Designing an antibody against a bacterial cyclase

A lysine sits on a loop of the target, a cyclase from a Verrucomicrobiota bacterium. In the starting complex it paired with acidic side chains from both the heavy and light chains of an antibody Fv, whose heavy loops also covered the neighboring helices and strands. All structures and binding outcomes here were predicted by computer, with nothing measured at the bench.

Target: MTHLAAALKQRQKGDQSIMYILIRHKVTDFAKWKSVYHEHLPARQKAGLKEVHLLRNTENPNEVILLFSVEDLDKAQAFAASDDLRQAMQRAGVSDKPDVYFLE

Starting antibody: VH: QVQLQQSGPRLVRPSQTLSLTCAISGDSIKGRVYQWSWIRQSPSRGLEWLGRTFNVSPEENKYAVSVESRITVNPDTSRNQFTLQLNSVTPEDTALYYCARGEFLFYYSDPFDYWGQGTLVTVSS VL: QSALTQPASVSGSPGQSITISCTGTSSDVGRQGIYHWYQQHPDKAPKVLLYEVSKRASGVSSRFSGSKSGNTASLTISGLQAEDQADYHCQSIDSKGKEVFGGGTKLTVL

The two are predicted to dock like this:
Amino acid sequence: MTHLAAALKQRQKGDQSIMYILIRHKVTDFAKWKSVYHEHLPARQKAGLKEVHLLRNTENPNEVILLFSVEDLDKAQAFAASDDLRQAMQRAGVSDKPDVYFLE
Amino acid sequence: QVQLQQSGPRLVRPSQTLSLTCAISGDSIKGRVYQWSWIRQSPSRGLEWLGRTFNVSPEENKYAVSVESRITVNPDTSRNQFTLQLNSVTPEDTALYYCARGEFLFYYSDPFDYWGQGTLVTVSS
Amino acid sequence: QSALTQPASVSGSPGQSITISCTGTSSDVGRQGIYHWYQQHPDKAPKVLLYEVSKRASGVSSRFSGSKSGNTASLTISGLQAEDQADYHCQSIDSKGKEVFGGGTKLTVL
């Protein structure tokens, strides 16, 4: 058992209570956003993020709410800070600061 | 409460490498992503962001254009700290150096909410 | 030269209101509409004053308010007090994800 294996075991213990991420943001055009979101699926899969719900506000259909399950908190955190995600959100027309909740 | 404590030399000779360390104590909000940044301040240039790292993704580091050829910022998760290395310094690198934390999600940058005490570094012969 | 432009200095008398501006100098900075403000007293680290244009950090007096019009953010201090004499810095992020500070504004209370 290497130092890496010990570090991963310790991290999993410390973060086992985070199982979901909820995100709310607005987009300029839902159809455009959805197309980019679909194309970005491989990046989310690599980050261990699985879509549980994709929802739209009935009073503002360009407000999107996403619930993801989290397989690996380290990978999800790296994805959240990634330049790839920055570029995808810019292409998709995300138009306000996301609200983000880490949930168990 | 989160606290940032800096250490490192206060005098560096031209052409040498400036090395500073920022030790982190206290708990951060679970699950959130934080950038760990170095910021310097001089009378002529004010506050100047130099660069940042992340504990889980140092490949996502970014640096200010003005120093990007000479700078490295590295996390050290085993010691709960991060470091600045600035190579080939000149007197123009004389400044008060701060480390700082800010939440960083989806490339929306929160303000730097915790700062180190500052280290005045002089570069001279 | 910073991509965020602030006046170098501003002055006012106790009880007056003053405003400090922070303008993005290119389409690359301030485009997300997110600006933060820091207050810095001598020999101390900056501390968050306002974030996301107009939200006050915990413990910050309602005398401090913020607004934005186009690519210019404004910090307004009403009822100016001697303790408000400090440096004020604005901050944003550019389109490549790099943080940018303004040049700073020295406020003198007369």
């Amino acid at each position: 058992m290497t130092h890496l294996a010990a570090a991963l075991k310790q991290r999993q213990k410390g973060d086992q209570s985070i199982m979901y991420i909820l995100i709310r943001h607005k987009v300029t055009d839902f159809a455009k956003w959805k197309s980019v979101y679909h194309e970005h699926l491989p990046a989310r899969q690599k980050a261990g993020l699985k879509e549980v719900h994709l929802l739209r506000n009935t009073e503002n259909p360009n407000e999107v709410i996403l619930l993801f399950s989290v397989e690996d908190l380290d990978k999800a955190q790296a994805f959240a800070a990634s330049d790839d995600l920055r570029q995808a959100m810019q292409r998709a027309g995300v138009s306000d600061k996301p609200d983000v909740y880490f949930l168990e | 409460q989160v606290q940032l404590q800096q250490s490192g030399p206060r005098l560096v000779r031209p052409s040498q490498t400036l090395s500073l360390t920022c030790a982190i104590s206290g708990d951060s909000i679970k699950g959130r992503v934080y950038q760990w940044s170095w910021i310097r301040q001089s009378p002529s240039r004010g506050l100047e962001w130099l660069g940042r790292t992340f504990n889980v993704s140092p490949e996502e580091n970014k640096y200010a254009v003005s120093v990007e050829s000479r700078i490295t910022v590295n996390p050290d998760t085993s010691r709960n700290q991060f470091t600045l290395q600035l190579n080939s310094v000149t007197p123009e690198d004389t400044a008060l150096y701060y480390c700082a934390r800010g939440e960083f999600l989806f490339y929306y940058s929160d303000p730097f909410d915790y700062w180190g005490q500052g280290t005045l570094v002089t570069v001279s012969s | 030269q910073s991509a965020l432009t602030q006046p170098a200095s501003v002055s006012g008398s106790p009880g007056q209101s003053i405003t400090i501006s922070c303008t993005g100098t290119s389409s690359d900075v301030g485009r997300q509409g997110i600006y933060h403000w820091y207050q810095q007293h001598p020999d101390k680290a900056p501390k968050v004053l306002l974030y996301e244009v107009s939200k006050r950090a915990s413990g910050v007096s309602s005398r401090f308010s913020g607004s934005k019009s186009g690519n210019t953010a404004s910090l307004t201090i009403s009822g100016l007090q001697a303790e408000d004499q400090a440096d004020y810095h604005c901050q944003s992020i550019d389109s490549k994800g790099k943080e940018v500070f303004g040049g700073g504004t020295k406020l003198t209370v007369l």

Numbering runs sequentially along each chain. Antibody residues are marked heavy or light, and unmarked residues belong to the target.

Round 1 combined heavy Arg32→Lys, heavy Tyr108→Trp and light Lys96→Asp. The arginine had touched Phe102 and hydrogen-bonded to Val100's backbone, the tyrosine had lain along Asp96, Lys97 and Pro98, and the lysine had grazed Asp83 and Arg86. Relative to the start, this design was predicted to bind better, and it became the parent sequence. The tryptophan lost a hydrogen bond to Asp96's backbone but reached Ser95, while the other new residues made only glancing contact. Broader coverage of that loop may have helped, though no change was isolated.

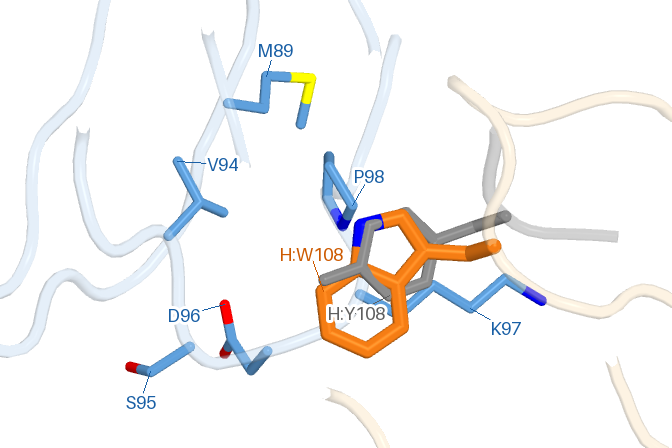
Heavy Tyr108→Trp beside target Val94 to Pro98, with the old side chain gray, the new one orange and target residues blue. In every panel, a dashed line is a polar contact in that particular model; the text counts only contacts that most of the models share.

Round 2 tried heavy Glu60→Ile in CDR-H2, where the glutamate had touched Ser82 and hydrogen-bonded to Asp83's backbone. Introduced into the parent sequence, it produced a predicted loss in binding. Isoleucine rested against Ala81 instead, probably a poor trade for a hydrogen bond that its side chain cannot make.

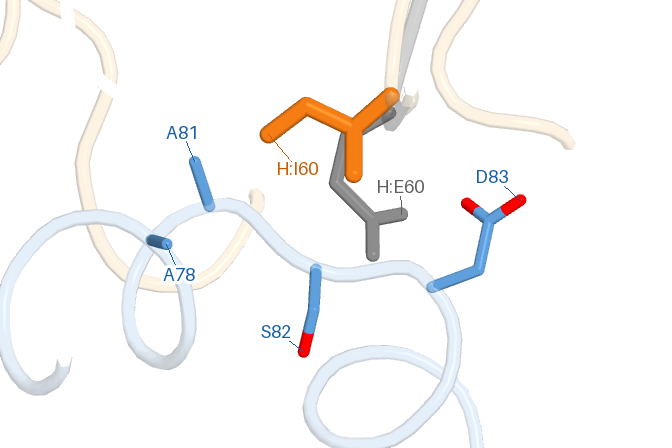
Heavy Glu60→Ile near target Ala81, Ser82 and Asp83.

Round 3 brought heavy Val56→His, heavy Trp108→Met and light Asp96→Glu. The valine had met Gln77 and Ala78, the tryptophan had covered Ser95 to Pro98, and the aspartate had brushed Asp83 and Arg86. This version was expected to bind far more loosely. Histidine and glutamate only skimmed the target, and methionine kept just Lys97 and Pro98, suggesting a poorer fit on both helix and loop.

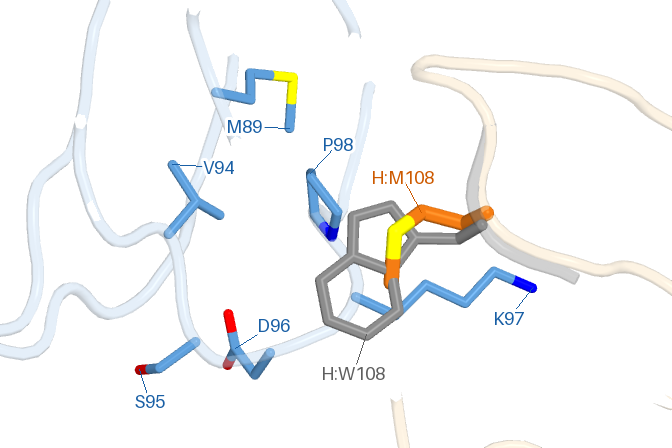
Heavy Trp108→Met beside target Val94 to Pro98.

Round 4 made heavy Val33→Tyr, heavy Leu105→Asp and heavy Phe106→Ile. The valine had touched Gln77, the leucine Lys97 and Val100, and the phenylalanine a hydrophobic pocket including Ala80, Leu85 and Met89. The computed verdict was far worse. The antibody could not be placed reliably, so no new contacts explain this. Shrinking the pocket residue and putting a charge beside it are plausible causes.

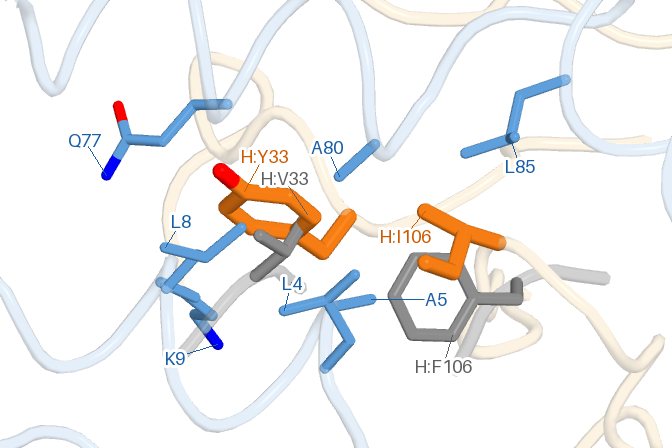
Heavy Phe106→Ile and heavy Val33→Tyr, with target residues including Gln77, Ala80 and Leu85.

Round 5 combined heavy Gly31→Lys, heavy Phe54→Met and heavy Glu60→Ile. The glycine's backbone had bonded to Gln77, the phenylalanine had met Ala81, and the glutamate Ser82 and Asp83. Modeling suggested that the antibody lost a great deal of affinity. Lysine found no stable partner, methionine kept Ala81, and isoleucine moved to Ala78. The antibody shifted, perhaps because it had given up hydrogen bonds along this helical stretch.

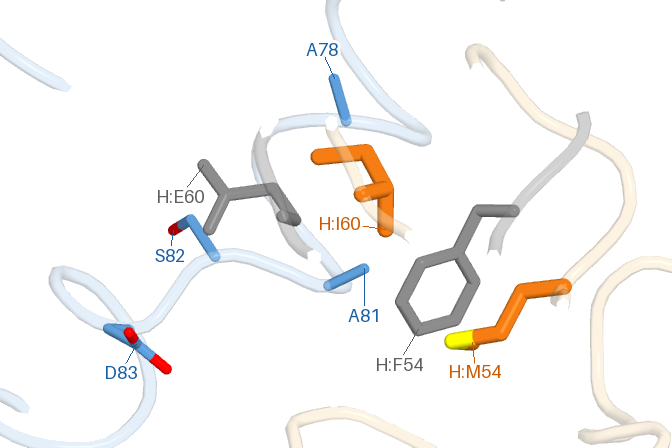
Heavy Glu60→Ile and heavy Phe54→Met near target Ala78, Ala81, Ser82 and Asp83.

Round 6 tested heavy Val33→Asn, where the valine had leaned on Gln77. Compared with the parent sequence, it was predicted to bind far worse. Asparagine hydrogen-bonded to Gln77 and touched Phe102, but heavy Gly31 lost its own bond to Gln77, and heavy Lys30 lost a salt bridge to Glu104. The new polar contact apparently came at the expense of the rest of CDR-H1.

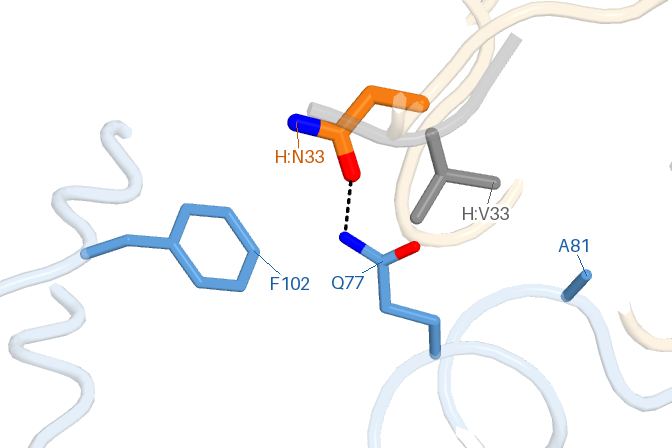
Heavy Val33→Asn with target Gln77, Ala81 and Phe102.

Round 7 tried heavy Gly31→Pro, at the residue whose backbone bonded to Gln77. In the parent sequence, this produced a large computed loss in binding. The bond disappeared, the antibody shifted, and CDR-H2 lost contacts with Gln77 and Ala78. Proline restricts the backbone and lacks an amide hydrogen, either of which could have disturbed the loop.

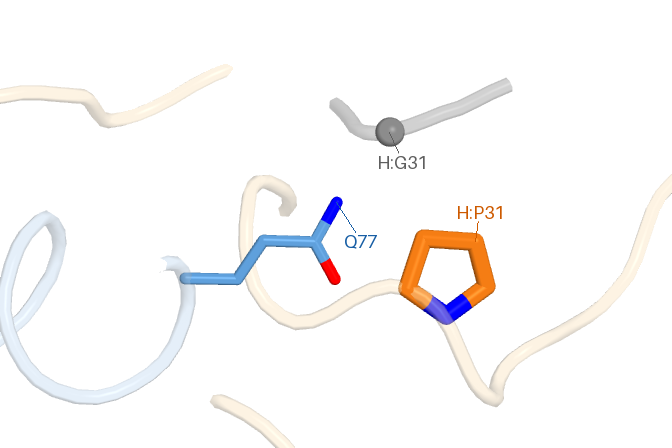
Heavy Gly31→Pro near target Gln77, with the old antibody laid onto the new pose.

Round 8 made heavy Trp108→Asp, replacing the ring that spanned Ser95 to Pro98. With this change, the antibody was expected to bind more loosely. Aspartate touched only Lys97 and formed no salt bridge with it, suggesting that surface coverage mattered more here than an opposite charge.

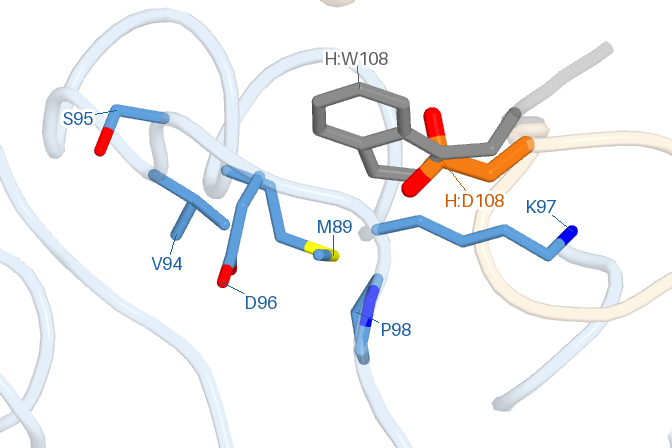
Heavy Trp108→Asp beside target Val94 to Pro98.

Round 9 joined heavy Glu60→Val, heavy Asp110→Gly and light Ser95→Arg. The glutamate had bonded to Asp83, the aspartate had paired with Lys97, and the serine's backbone had bonded to Arg86 and Gln90. The prediction came out worse. Valine met Ala78 and Ala81, glycine lost the salt bridge, and arginine kept only the Arg86 bond as the antibody shifted. The lost polar contacts probably shared the blame.

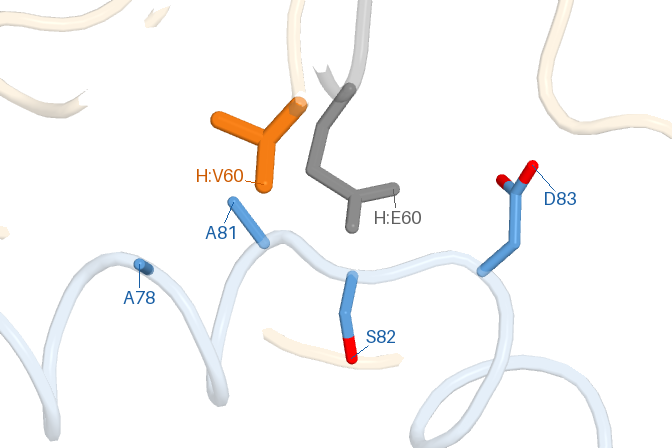
Heavy Glu60→Val near target Ala78, Ala81, Ser82 and Asp83.

Round 10 paired heavy Gly31→Tyr with heavy Leu105→Ile. The glycine had offered only its backbone to Gln77, while the leucine had touched Lys97 and Val100. Modeling suggested that the antibody gained affinity, and both changes entered the parent sequence. Tyrosine preserved the backbone bond and reached Leu73 and Phe102, while isoleucine kept Val100. A ring covering hydrophobic surface is a likely explanation, although the pair was never separated.

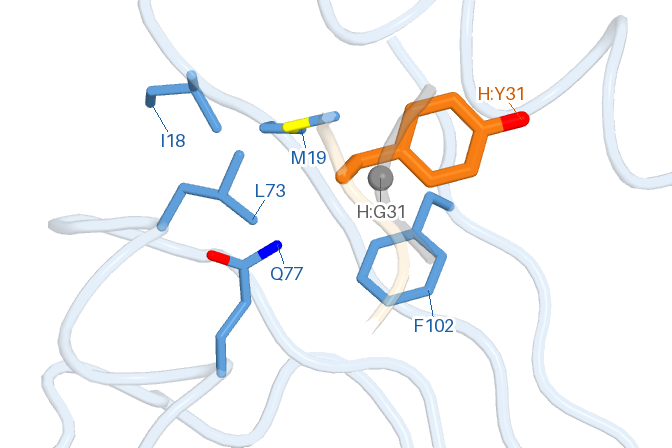
Heavy Gly31→Tyr among target Leu73, Gln77 and Phe102.

Round 11 introduced heavy Lys30→Arg, heavy Gln35→Phe and heavy Phe104→Tyr. The lysine's backbone had bonded to Gln77, the glutamine had lacked a regular partner, and the phenylalanine had touched Ala81. Relative to the parent sequence, predicted binding was worse. Arginine added contacts, including a salt bridge to Asp74, the new phenylalanine stayed off the target, and tyrosine kept Ala81. However, heavy Phe106 lost Pro98 and heavy Tyr107 lost Ala81, so a disturbed CDR-H3 may have outweighed the additions.

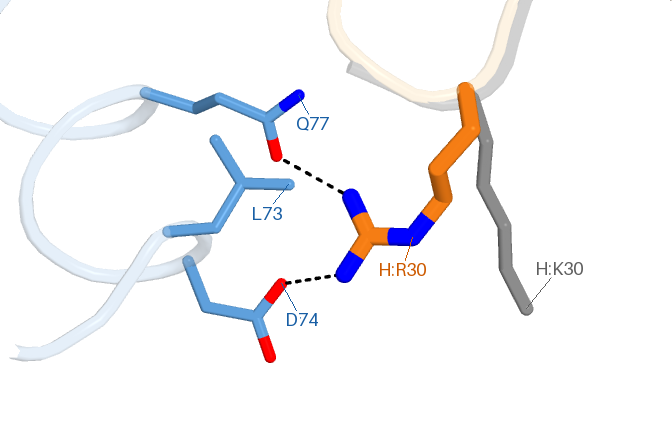
Heavy Lys30→Arg with target Leu73, Asp74 and Gln77.

Round 12 tested light Arg31→Tyr in CDR-L1, where the arginine had made no lasting target contact. The change produced a predicted gain in binding and joined the parent sequence. Tyrosine hydrogen-bonded to Gln90, although heavy Tyr107 lost some contacts. The rigid ring may have presented a bonding group more steadily than the flexible arginine could.

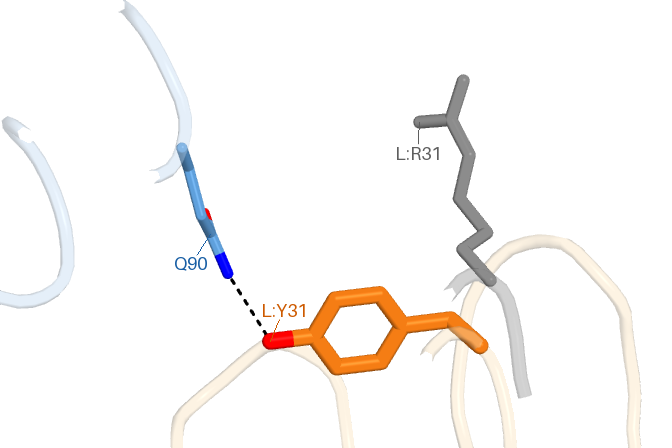
Light Arg31→Tyr beside target Gln90.

Round 13 tried heavy Lys32→Asp, where the lysine by now touched Phe102 and bonded through its backbone to Gln77. This antibody was expected to hold the target more loosely. Aspartate only brushed those residues, probably because it lacks the long carbon chain that lysine or arginine can lay against a ring.

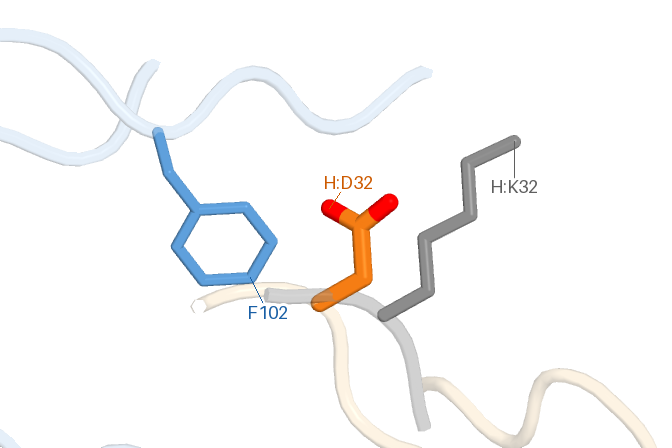
Heavy Lys32→Asp beside target Phe102.

Round 14 combined heavy Tyr31→His and heavy Trp108→Val. The tyrosine had engaged Gln77 and Phe102, and the tryptophan Val94 to Pro98. The computed call was far worse. Histidine kept those partners and added Met19, but valine reached only Lys97, and light Tyr31 lost its bond to Gln90. Reduced loop coverage would fit round 8, though the histidine may also have contributed.

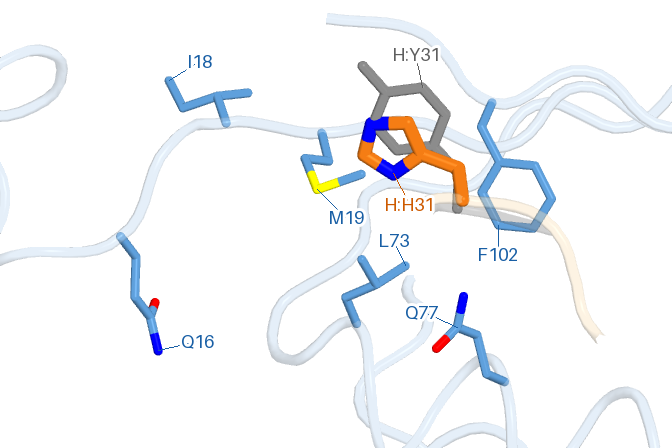
Heavy Tyr31→His among target Met19, Gln77 and Phe102.

Round 15 tested heavy Lys30→Arg alone, where the lysine's backbone had bonded to Gln77. Modeling suggested that the antibody retained about the same affinity, and the parent sequence stayed unchanged. Arginine kept the backbone bond without bridging to Asp74. This hints that round 11's loss involved its other changes, though the parent sequence differed then.

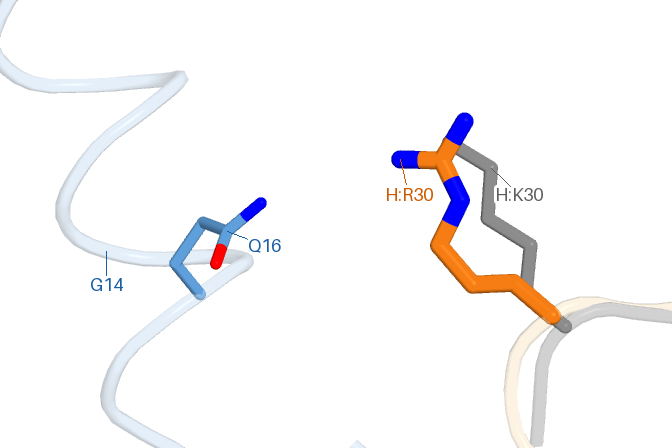
Heavy Lys30→Arg with target Gly14 and Gln16.

The best design came from round 12 and carried heavy Gly31→Tyr, Arg32→Lys, Leu105→Ile and Tyr108→Trp, plus light Arg31→Tyr and Lys96→Asp. It was predicted to bind far better than the start, with a confidently modeled interface.

Final antibody: VH: QVQLQQSGPRLVRPSQTLSLTCAISGDSIKYKVYQWSWIRQSPSRGLEWLGRTFNVSPEENKYAVSVESRITVNPDTSRNQFTLQLNSVTPEDTALYYCARGEFIFYWSDPFDYWGQGTLVTVSS VL: QSALTQPASVSGSPGQSITISCTGTSSDVGYQGIYHWYQQHPDKAPKVLLYEVSKRASGVSSRFSGSKSGNTASLTISGLQAEDQADYHCQSIDSDGKEVFGGGTKLTVL

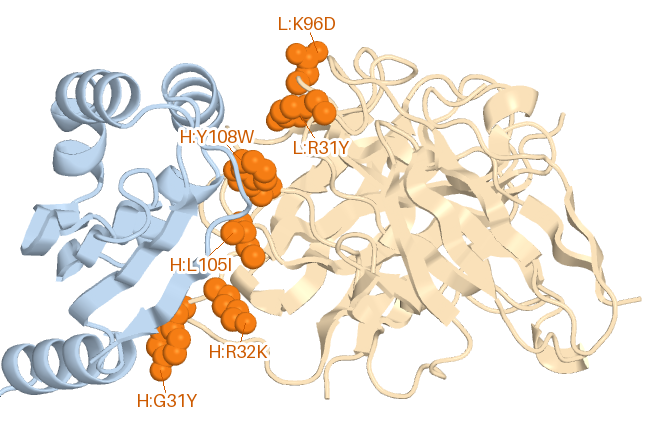
The final complex, with the target pale blue, the antibody pale orange and the changed side chains as orange spheres.

Overall, the predictions favored an aromatic CDR-H3, with heavy Trp108 across the Val94 to Pro98 loop and heavy Phe106, never changed alone, in the hydrophobic pocket. Around that core they favored polar partners: heavy Glu60 for Asp83's backbone and light Tyr31 for Gln90, with heavy Asp110 and light Glu52 still pairing with Lys97. In CDR-H1, the preferred arrangement kept backbone bonds to Gln77, with tyrosine at heavy 31, a long side chain at heavy 32 and valine at heavy 33. The predictions argued against smaller residues at heavy 108, hydrophobic ones at heavy 60, proline at heavy 31, aspartate at heavy 32 and asparagine at heavy 33.